Tuning a nanobody against a Collinsella helix-turn-helix domain protein

The starting design is a 118-residue nanobody that meets this target with all three CDR loops.

Target sequence: MQLTAKDPTAQLIDELDEVIANFKKRMAEQPMPCGSRALAFAMQAGLPPRMTYNVSDTAKYLGVDVKTLREEHKAGRLAFIIPVGQERGARIKVDEVDRWLAEN

Starting nanobody: QVQLQESGGGLVQAGGSLRLSCAASGTRSFFLYMGWYRQAPGKERELVAGIKLGGKTNYADSVKSRFTISRDNAKNTVYLQMNSLKPEDTAVYYCAAAPGFSRSPKYWGQGTQVTVSS

Predicted structure:
Amino acid sequence: MQLTAKDPTAQLIDELDEVIANFKKRMAEQPMPCGSRALAFAMQAGLPPRMTYNVSDTAKYLGVDVKTLREEHKAGRLAFIIPVGQERGARIKVDEVDRWLAEN
Amino acid sequence: QVQLQESGGGLVQAGGSLRLSCAASGTRSFFLYMGWYRQAPGKERELVAGIKLGGKTNYADSVKSRFTISRDNAKNTVYLQMNSLKPEDTAVYYCAAAPGFSRSPKYWGQGTQVTVSS
Repeated sequence: MQLTAKDPTAQLIDELDEVIANFKKRMAEQPMPCGSRALAFAMQAGLPPRMTYNVSDTAKYLGVDVKTLREEHKAGRLAFIIPVGQERGARIKVDEVDRWLAEN
Repeated sequence: QVQLQESGGGLVQAGGSLRLSCAASGTRSFFLYMGWYRQAPGKERELVAGIKLGGKTNYADSVKSRFTISRDNAKNTVYLQMNSLKPEDTAVYYCAAAPGFSRSPKYWGQGTQVTVSS
């Protein structure tokens, strides 16, 4: 029994889904940029590639609340960089996020 | 408001398999921890399996090697693959989620019945 003869719109949707699935599979087979899972997430979230991101952008590319990241930092599980001479603008290194993800 | 909806429960013979799914809605944020708990009639709710955002898992000793928890962050969904089911696995299975440091999950699903017959 062939389903392809029933509805041209449904057939097109199925073909598009297969193409999308194949692209996702090929992307998963690519090496991570600079060996960093966090950097890959950031680029997928539309952020320019960087070695650090502020807390808000880190929350964005991980898909978690900013409060969650602040609580992890307060507990000593996630390190922030606070540059000397700046009062605000804590940043999180992508390799710190990679370590944090691997340990959780 | 956050809602967790379980699916995939049912009746299965001993030795069989089931796959439970739990979809989170009402938020675009991912939880640090998601898990499955179960409760048989007259017993305390117990942890079955948990998974953290980064992929680390934990299991109750009674289900280790038979059950596998996984998550799909793009779909905000957690799964429980249950193999080699035993009558002792009969229970209502609840999905649970914690957004942060909570010792116990903050959000719970309504539950899905799993019944394993001899």

Every structure and binding verdict here is a prediction from a modelled interface, not a measurement. Numbering runs sequentially along each chain rather than by an antibody scheme.

The nanobody's CDR1 lies along the target's Gly63–Asp65 loop and reaches the neighbouring helices. CDR2 gathers around target Trp100, Leu101 and Asn104, the last residue of the sequence shown. CDR3 touches target Thr68, Glu72 and Arg77. All mutations are in the nanobody, and each variant is compared with the working design, the best so far.

1. Problem: Arg28 grazes target Gly63, and Lys52 rests against target Asn104. Is the R28S/K52I variant predicted to bind more strongly? Solution: No, far more weakly. No reliable pose emerges. Both mutations remove a positive charge, but their effects cannot be separated.

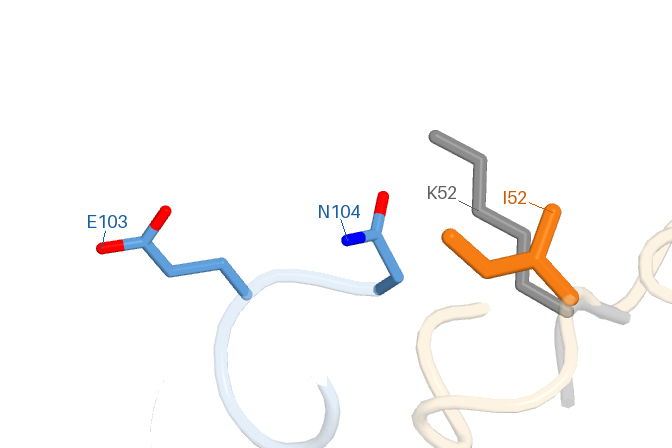
K52I overlaid on the earlier pose near target Glu103 and Asn104, with the old side chain gray, the new one orange and target residues blue. Here and below, any dashes link polar atoms that lie close in one sampled model; only those that persist from model to model count as bonds in the text.

2. Problem: Leu32 nestles among target Thr68, Glu72 and Trp100. What is L32F likely to do to binding? Solution: Likely diminish it greatly. The model finds no convincing complex, perhaps because a rigid ring fits this space poorly.

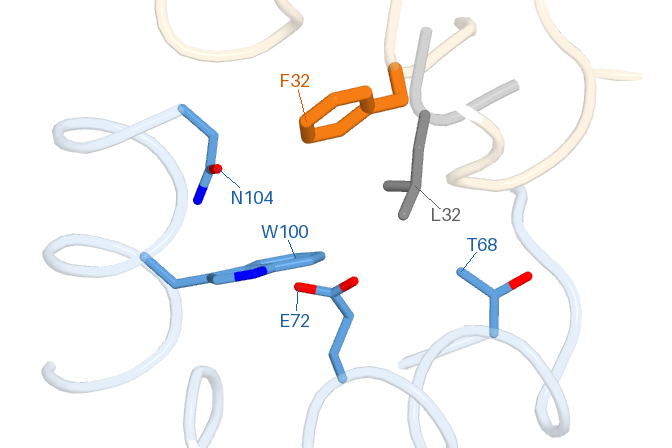
L32F with target Thr68, Glu72, Trp100 and Asn104.

3. Problem: Pro99 hydrogen-bonds through its backbone to target Thr68. What is the predicted net effect of P99K? Solution: A large loss in binding. The pose becomes uncertain, leaving no contacts to explain why.

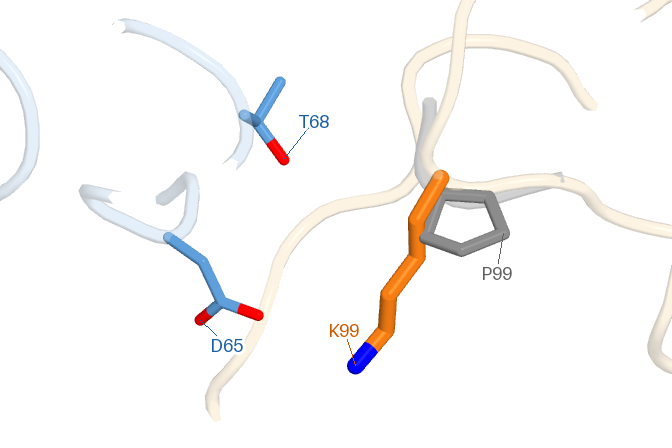
P99K overlaid on the earlier pose near target Asp65 and Thr68.

4. Problem: Gly100 has no steady partner, while Phe101 lies against target Glu72 and Arg77. Is G100S/F101Y a stronger binder in the model? Solution: Yes, and it becomes the working design. Ser100 brushes target Glu71 and Glu72, and Tyr101 packs against target Trp100 and Asn104. The nanobody's Ser102 gains a hydrogen bond to target Arg77, and its Arg103 a salt bridge with target Glu71. Together the mutations seem to reseat CDR3.

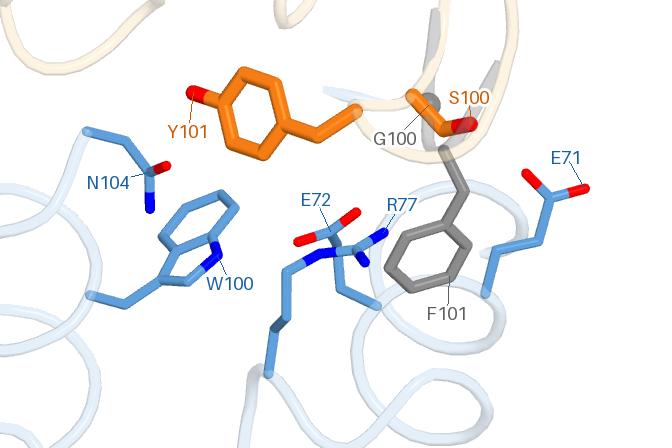
G100S and F101Y, with the old binder overlaid on the new pose, near target Glu71, Glu72, Arg77, Trp100 and Asn104.

5. Problem: Leu53 makes hydrophobic contact with target Trp100 and Leu101. What is L53F likely to do to binding? Solution: Likely diminish it sharply. No dependable pose is found, so the cause is unclear.

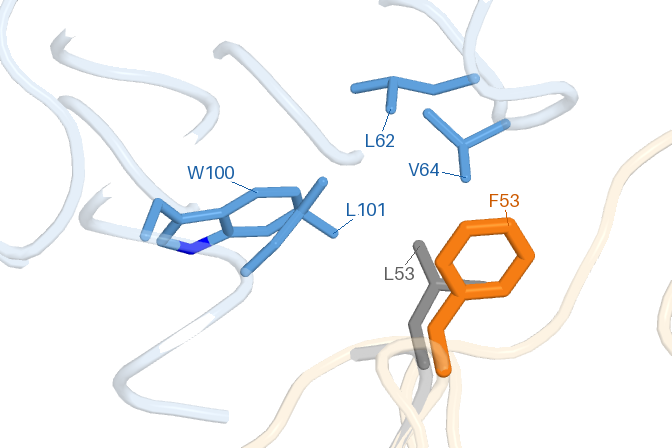
L53F overlaid on the earlier pose near target Leu62, Val64, Trp100 and Leu101.

6. Problem: Tyr101 sits against target Trp100 and Asn104. What net effect is expected from Y101W? Solution: A large loss in binding. The model cannot place the nanobody with confidence; the double ring may be too bulky for this seat.

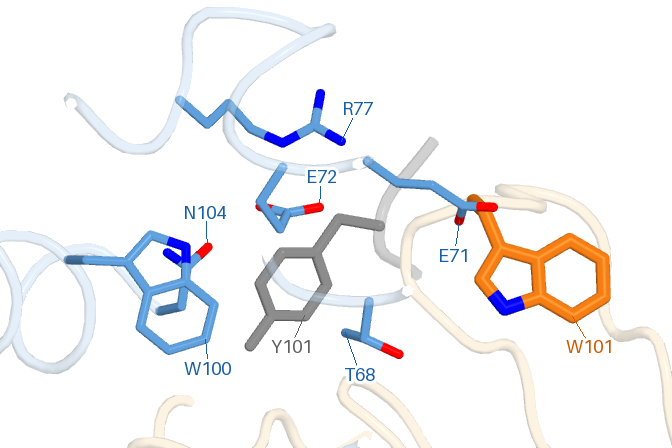
Y101W overlaid on the earlier pose near target Glu72, Arg77, Trp100 and Asn104.

7. Problem: Phe30 leans on target Leu62 and Gly63, with a backbone-to-backbone hydrogen bond to the latter. Is F30N predicted to bind more strongly? Solution: Yes, and it joins the working design. Asn30 keeps that bond and adds another from its side chain to the Gly63 backbone. The exposed backbone of this target loop probably suits a small polar partner.

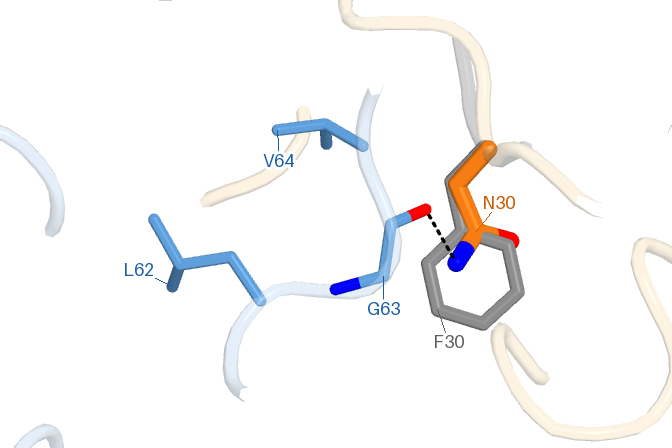
F30N with target Leu62, Gly63 and Val64.

8. Problem: Leu32 touches target Thr68, Glu72 and Trp100. Lys56 lies along target Glu103 and Asn104, bonding backbone to backbone with the latter. What is L32N/K56I likely to do to binding? Solution: Likely diminish it greatly. No trustworthy pose remains. Losing either hydrophobic packing at 32 or positive charge near the target's glutamate could be responsible.

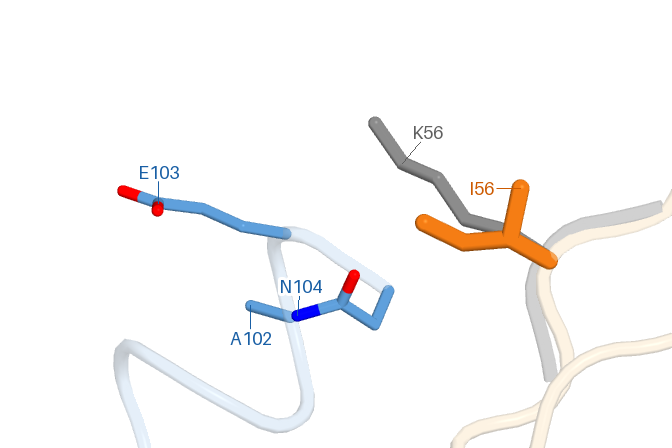
K56I overlaid on the earlier pose near target Ala102, Glu103 and Asn104.

9. Problem: Lys52 contacts target Asn104, and Pro99's backbone bonds to target Thr68. What is the computed net effect of K52Q/P99M? Solution: A large loss in binding. The complex has no clear pose, and this pair alone cannot show which mutation matters.

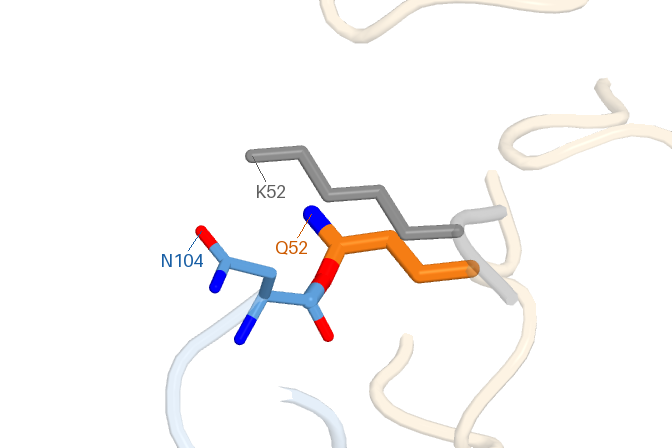
K52Q with target Asn104.

10. Problem: Ser29 touches target Val64 and hydrogen-bonds to Asp65, while Tyr101 contacts target Glu72, Trp100 and Asn104. Is S29F/Y101F a stronger binder in the model? Solution: No, weaker. Phe29 covers Val64 and Asp65 without the hydrogen bond, Phe101 loses touch with Trp100, and Asn30 loses its side-chain bond to target Gly63. Either missing hydroxyl could contribute.

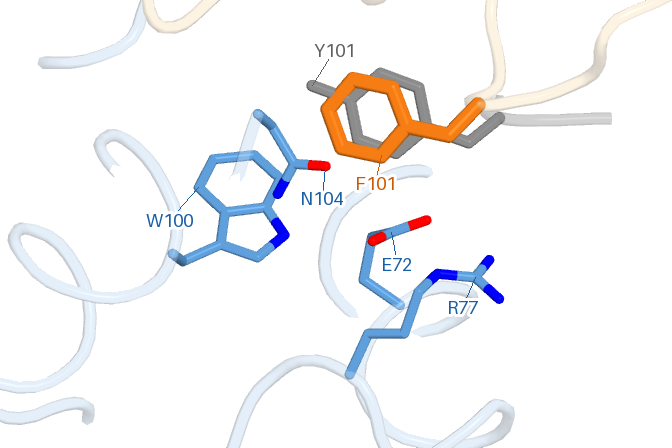
Y101F with target Glu72, Arg77, Trp100 and Asn104.

11. Problem: Ser29 bonds to target Asp65, and Leu53 spans target Val64, Trp100 and Leu101. What is S29K/L53I likely to do to binding? Solution: Likely diminish it. Lys29 touches only Val64, and Ile53 only Trp100. Asn30's side-chain bond shifts from target Gly63 to Leu62, and Tyr101 slips off target Trp100. Both the lost Asp65 bond and the thinner packing are plausible causes.

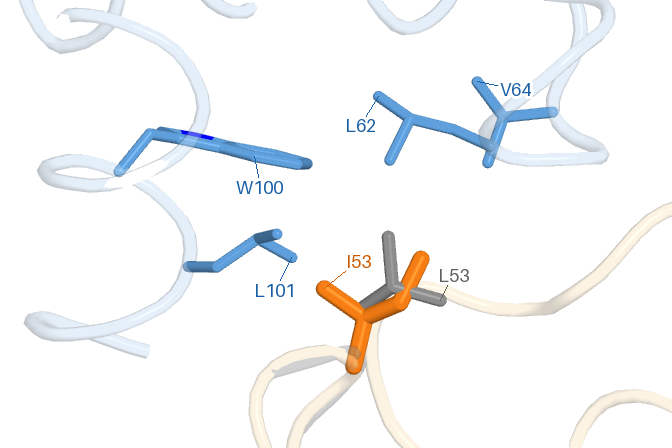
L53I with target Leu62, Val64, Trp100 and Leu101.

12. Problem: Lys52 touches target Asn104, and Gly54's backbone bonds to target Arg37 and Asn104. What net effect is predicted for K52N/G54S? Solution: A large loss in binding. The model settles on no firm pose. Removing the lysine may hurt, as may adding a side chain to this tight turn.

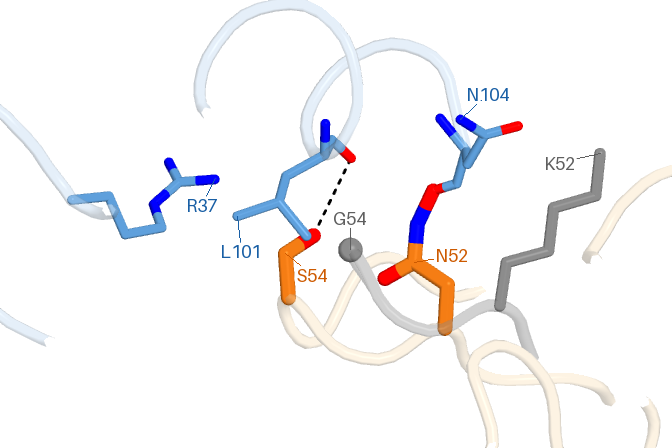
K52N and G54S with target Arg37, Leu101 and Asn104.

13. Problem: Pro99 still bonds through its backbone to target Thr68. Is P99K predicted to strengthen the present working design? Solution: Yes, and it is carried forward. Lys99 trades that bond for a salt bridge with target Asp65, and Asn30 gains a hydrogen bond to the backbone of target Leu62. The same mutation fares badly in variant 3, so the intervening G100S, F101Y and F30N presumably provide a setting where this charge pair can form.

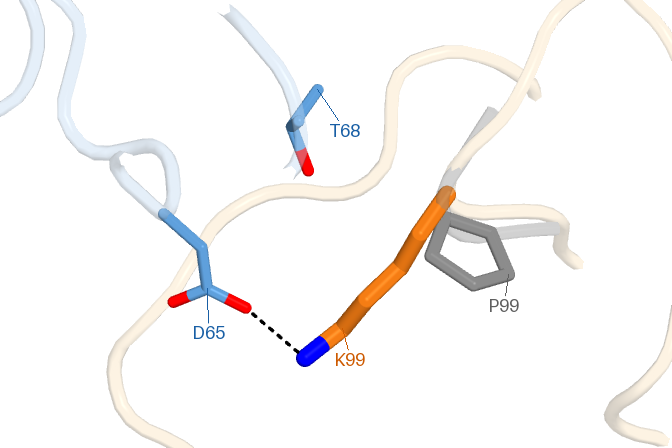
P99K with target Asp65 and Thr68.

14. Problem: Leu53 rests on target Trp100 and Leu101. What is L53F likely to do to binding now? Solution: Likely nothing, so leucine stays. Phe53 also reaches target Leu62 and Val64. Lys99's backbone bonds to target Thr68 and Ser100 to target Glu71, but Asn30 loses its bond to Leu62. Gains and losses may cancel. Set beside variant 5, this suggests that tolerance of the ring depends on the surrounding residues.

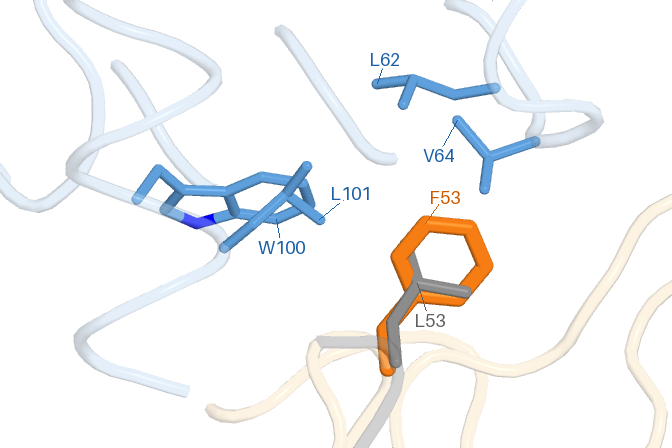
L53F with target Leu62, Val64, Trp100 and Leu101.

15. Problem: Tyr101 packs against target Glu72, Trp100 and Asn104. What is the modelled net effect of Y101L? Solution: A loss in binding. Leu101 only skims target Glu72, Arg77 and Asn104, and is probably too small to fill the tyrosine's place.

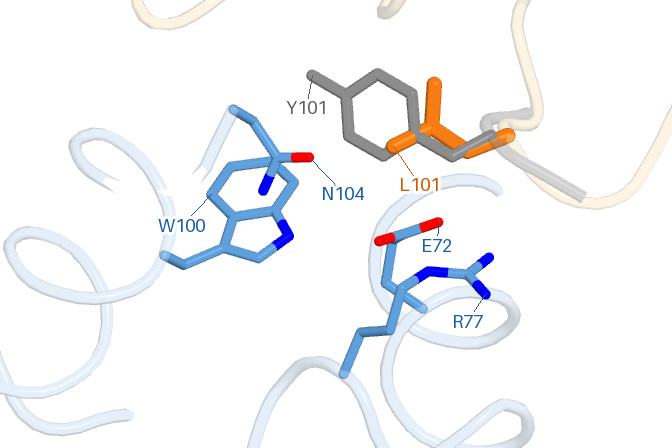
Y101L with target Glu72, Arg77, Trp100 and Asn104.

16. Problem: Asn30 hydrogen-bonds to the backbones of target Leu62 and Gly63. Is N30S predicted to bind more strongly? Solution: No, about as well, and asparagine stays. Ser30 keeps only the backbone-to-backbone bond with Gly63. Being small and polar may therefore matter more here than any particular side-chain bond.

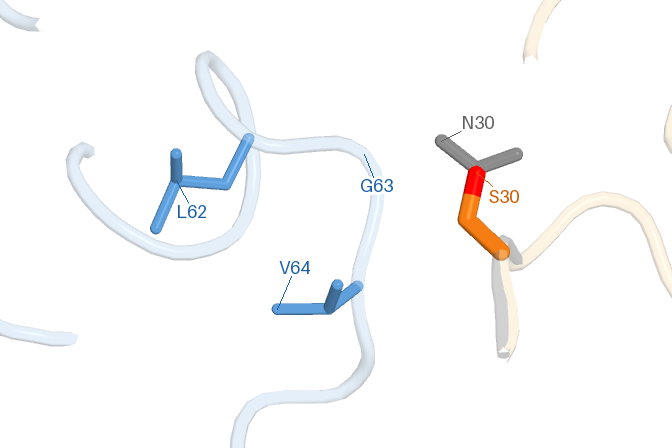
N30S with target Leu62, Gly63 and Val64.

17. Problem: Ser29 contacts target Val64 and bonds to Asp65, while Gly55 pairs its backbone with that of target Asn104. What is S29L/G55M likely to do to binding? Solution: Likely diminish it severely. No credible pose results. The lost hydroxyl or a crowded CDR2 turn could each account for this.

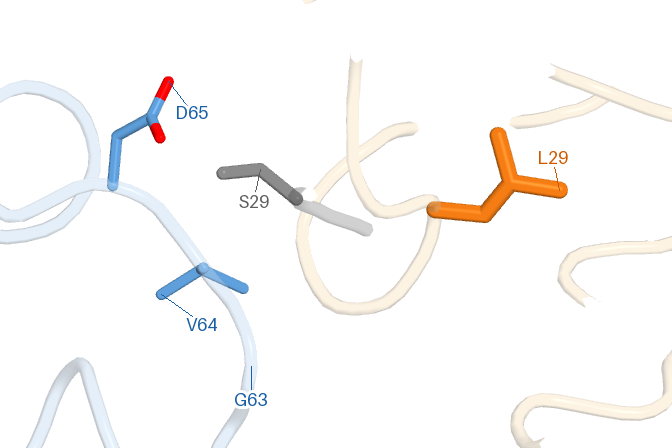
S29L overlaid on the earlier pose near target Gly63, Val64 and Asp65.

18. Problem: Lys52 lies against target Asn104. What net effect is expected from K52Q alone? Solution: A large loss in binding. Gln52 still touches Asn104, but the nanobody's Gly54, Gly55 and Lys56 all lose their backbone bonds to it. The lysine appears to hold this turn in place, possibly by attracting the target's terminal carboxylate. That fits the poor predictions for every variant that replaces it.

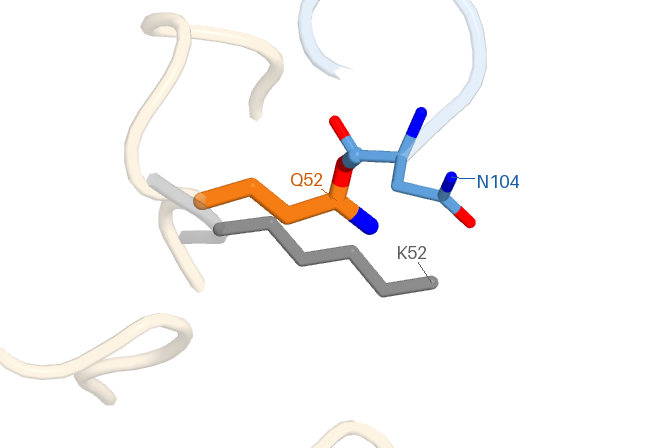
K52Q with target Asn104.

19. Problem: Gly55 bonds to the backbone of target Asn104, and Tyr101 contacts target Glu72, Trp100 and Asn104. Is G55S/Y101W a stronger binder in the model? Solution: No, a far weaker one. Ser55 merely grazes target Arg37 and Asn104. Trp101 instead bonds to Glu72 and leans on target Arg77. Lys99 gains a backbone bond to target Thr68, but the Ser102 hydrogen bond and Arg103 salt bridge disappear. Tryptophan may displace CDR3, consistent with variant 6, though G55S could share the blame.

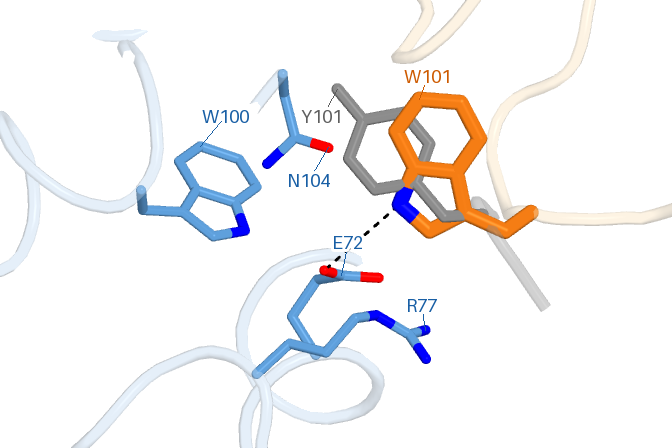
Y101W with target Glu72, Arg77, Trp100 and Asn104.

The best design overall is variant 13, carrying F30N, P99K, G100S and F101Y. It is predicted to bind far better than the start, with a confidently modelled interface.

Final nanobody: QVQLQESGGGLVQAGGSLRLSCAASGTRSNFLYMGWYRQAPGKERELVAGIKLGGKTNYADSVKSRFTISRDNAKNTVYLQMNSLKPEDTAVYYCAAAKSYSRSPKYWGQGTQVTVSS

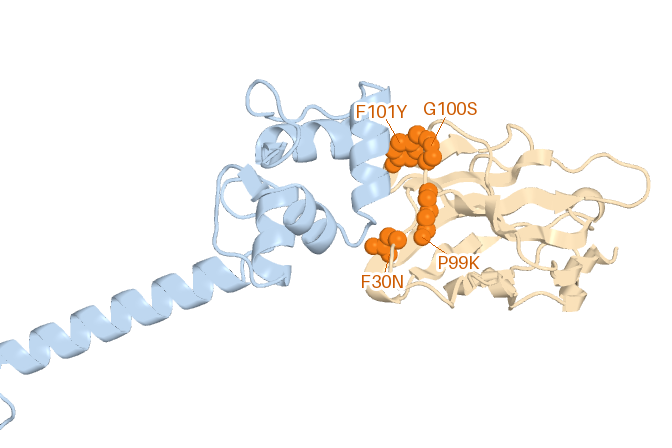
The whole final complex, with the target pale blue, the nanobody pale orange and the side chains that differ from the start as orange spheres.

What does this target want from a binder? In CDR1, the predictions favor a small polar residue at 30, asparagine or serine, against the target's Leu62–Gly63 backbone. They favor leucine at 32 beside target Trp100, and keeping Ser29 for target Asp65, although 29 is only ever changed alongside another position.

In CDR2, they favor Lys52 and the Gly54–Gly55–Lys56 turn around target Asn104, with the evidence clearest for Lys52. Position 53 needs a hydrophobic side chain for target Trp100 and Leu101, and leucine is the most dependable.

In CDR3, they favor Tyr101, introduced with Ser100, against target Glu72, Trp100 and Asn104. Around it, Ser102 bonds to target Arg77 and Arg103 pairs with target Glu71. Lys99 pairs with target Asp65, but helps only with the earlier mutations in place.

The predictions argue against replacing Lys52, putting phenylalanine at 32, or using tryptophan or leucine at 101. Paired mutations also suggest caution about large side chains at 29 and any side chain at 54 or 55.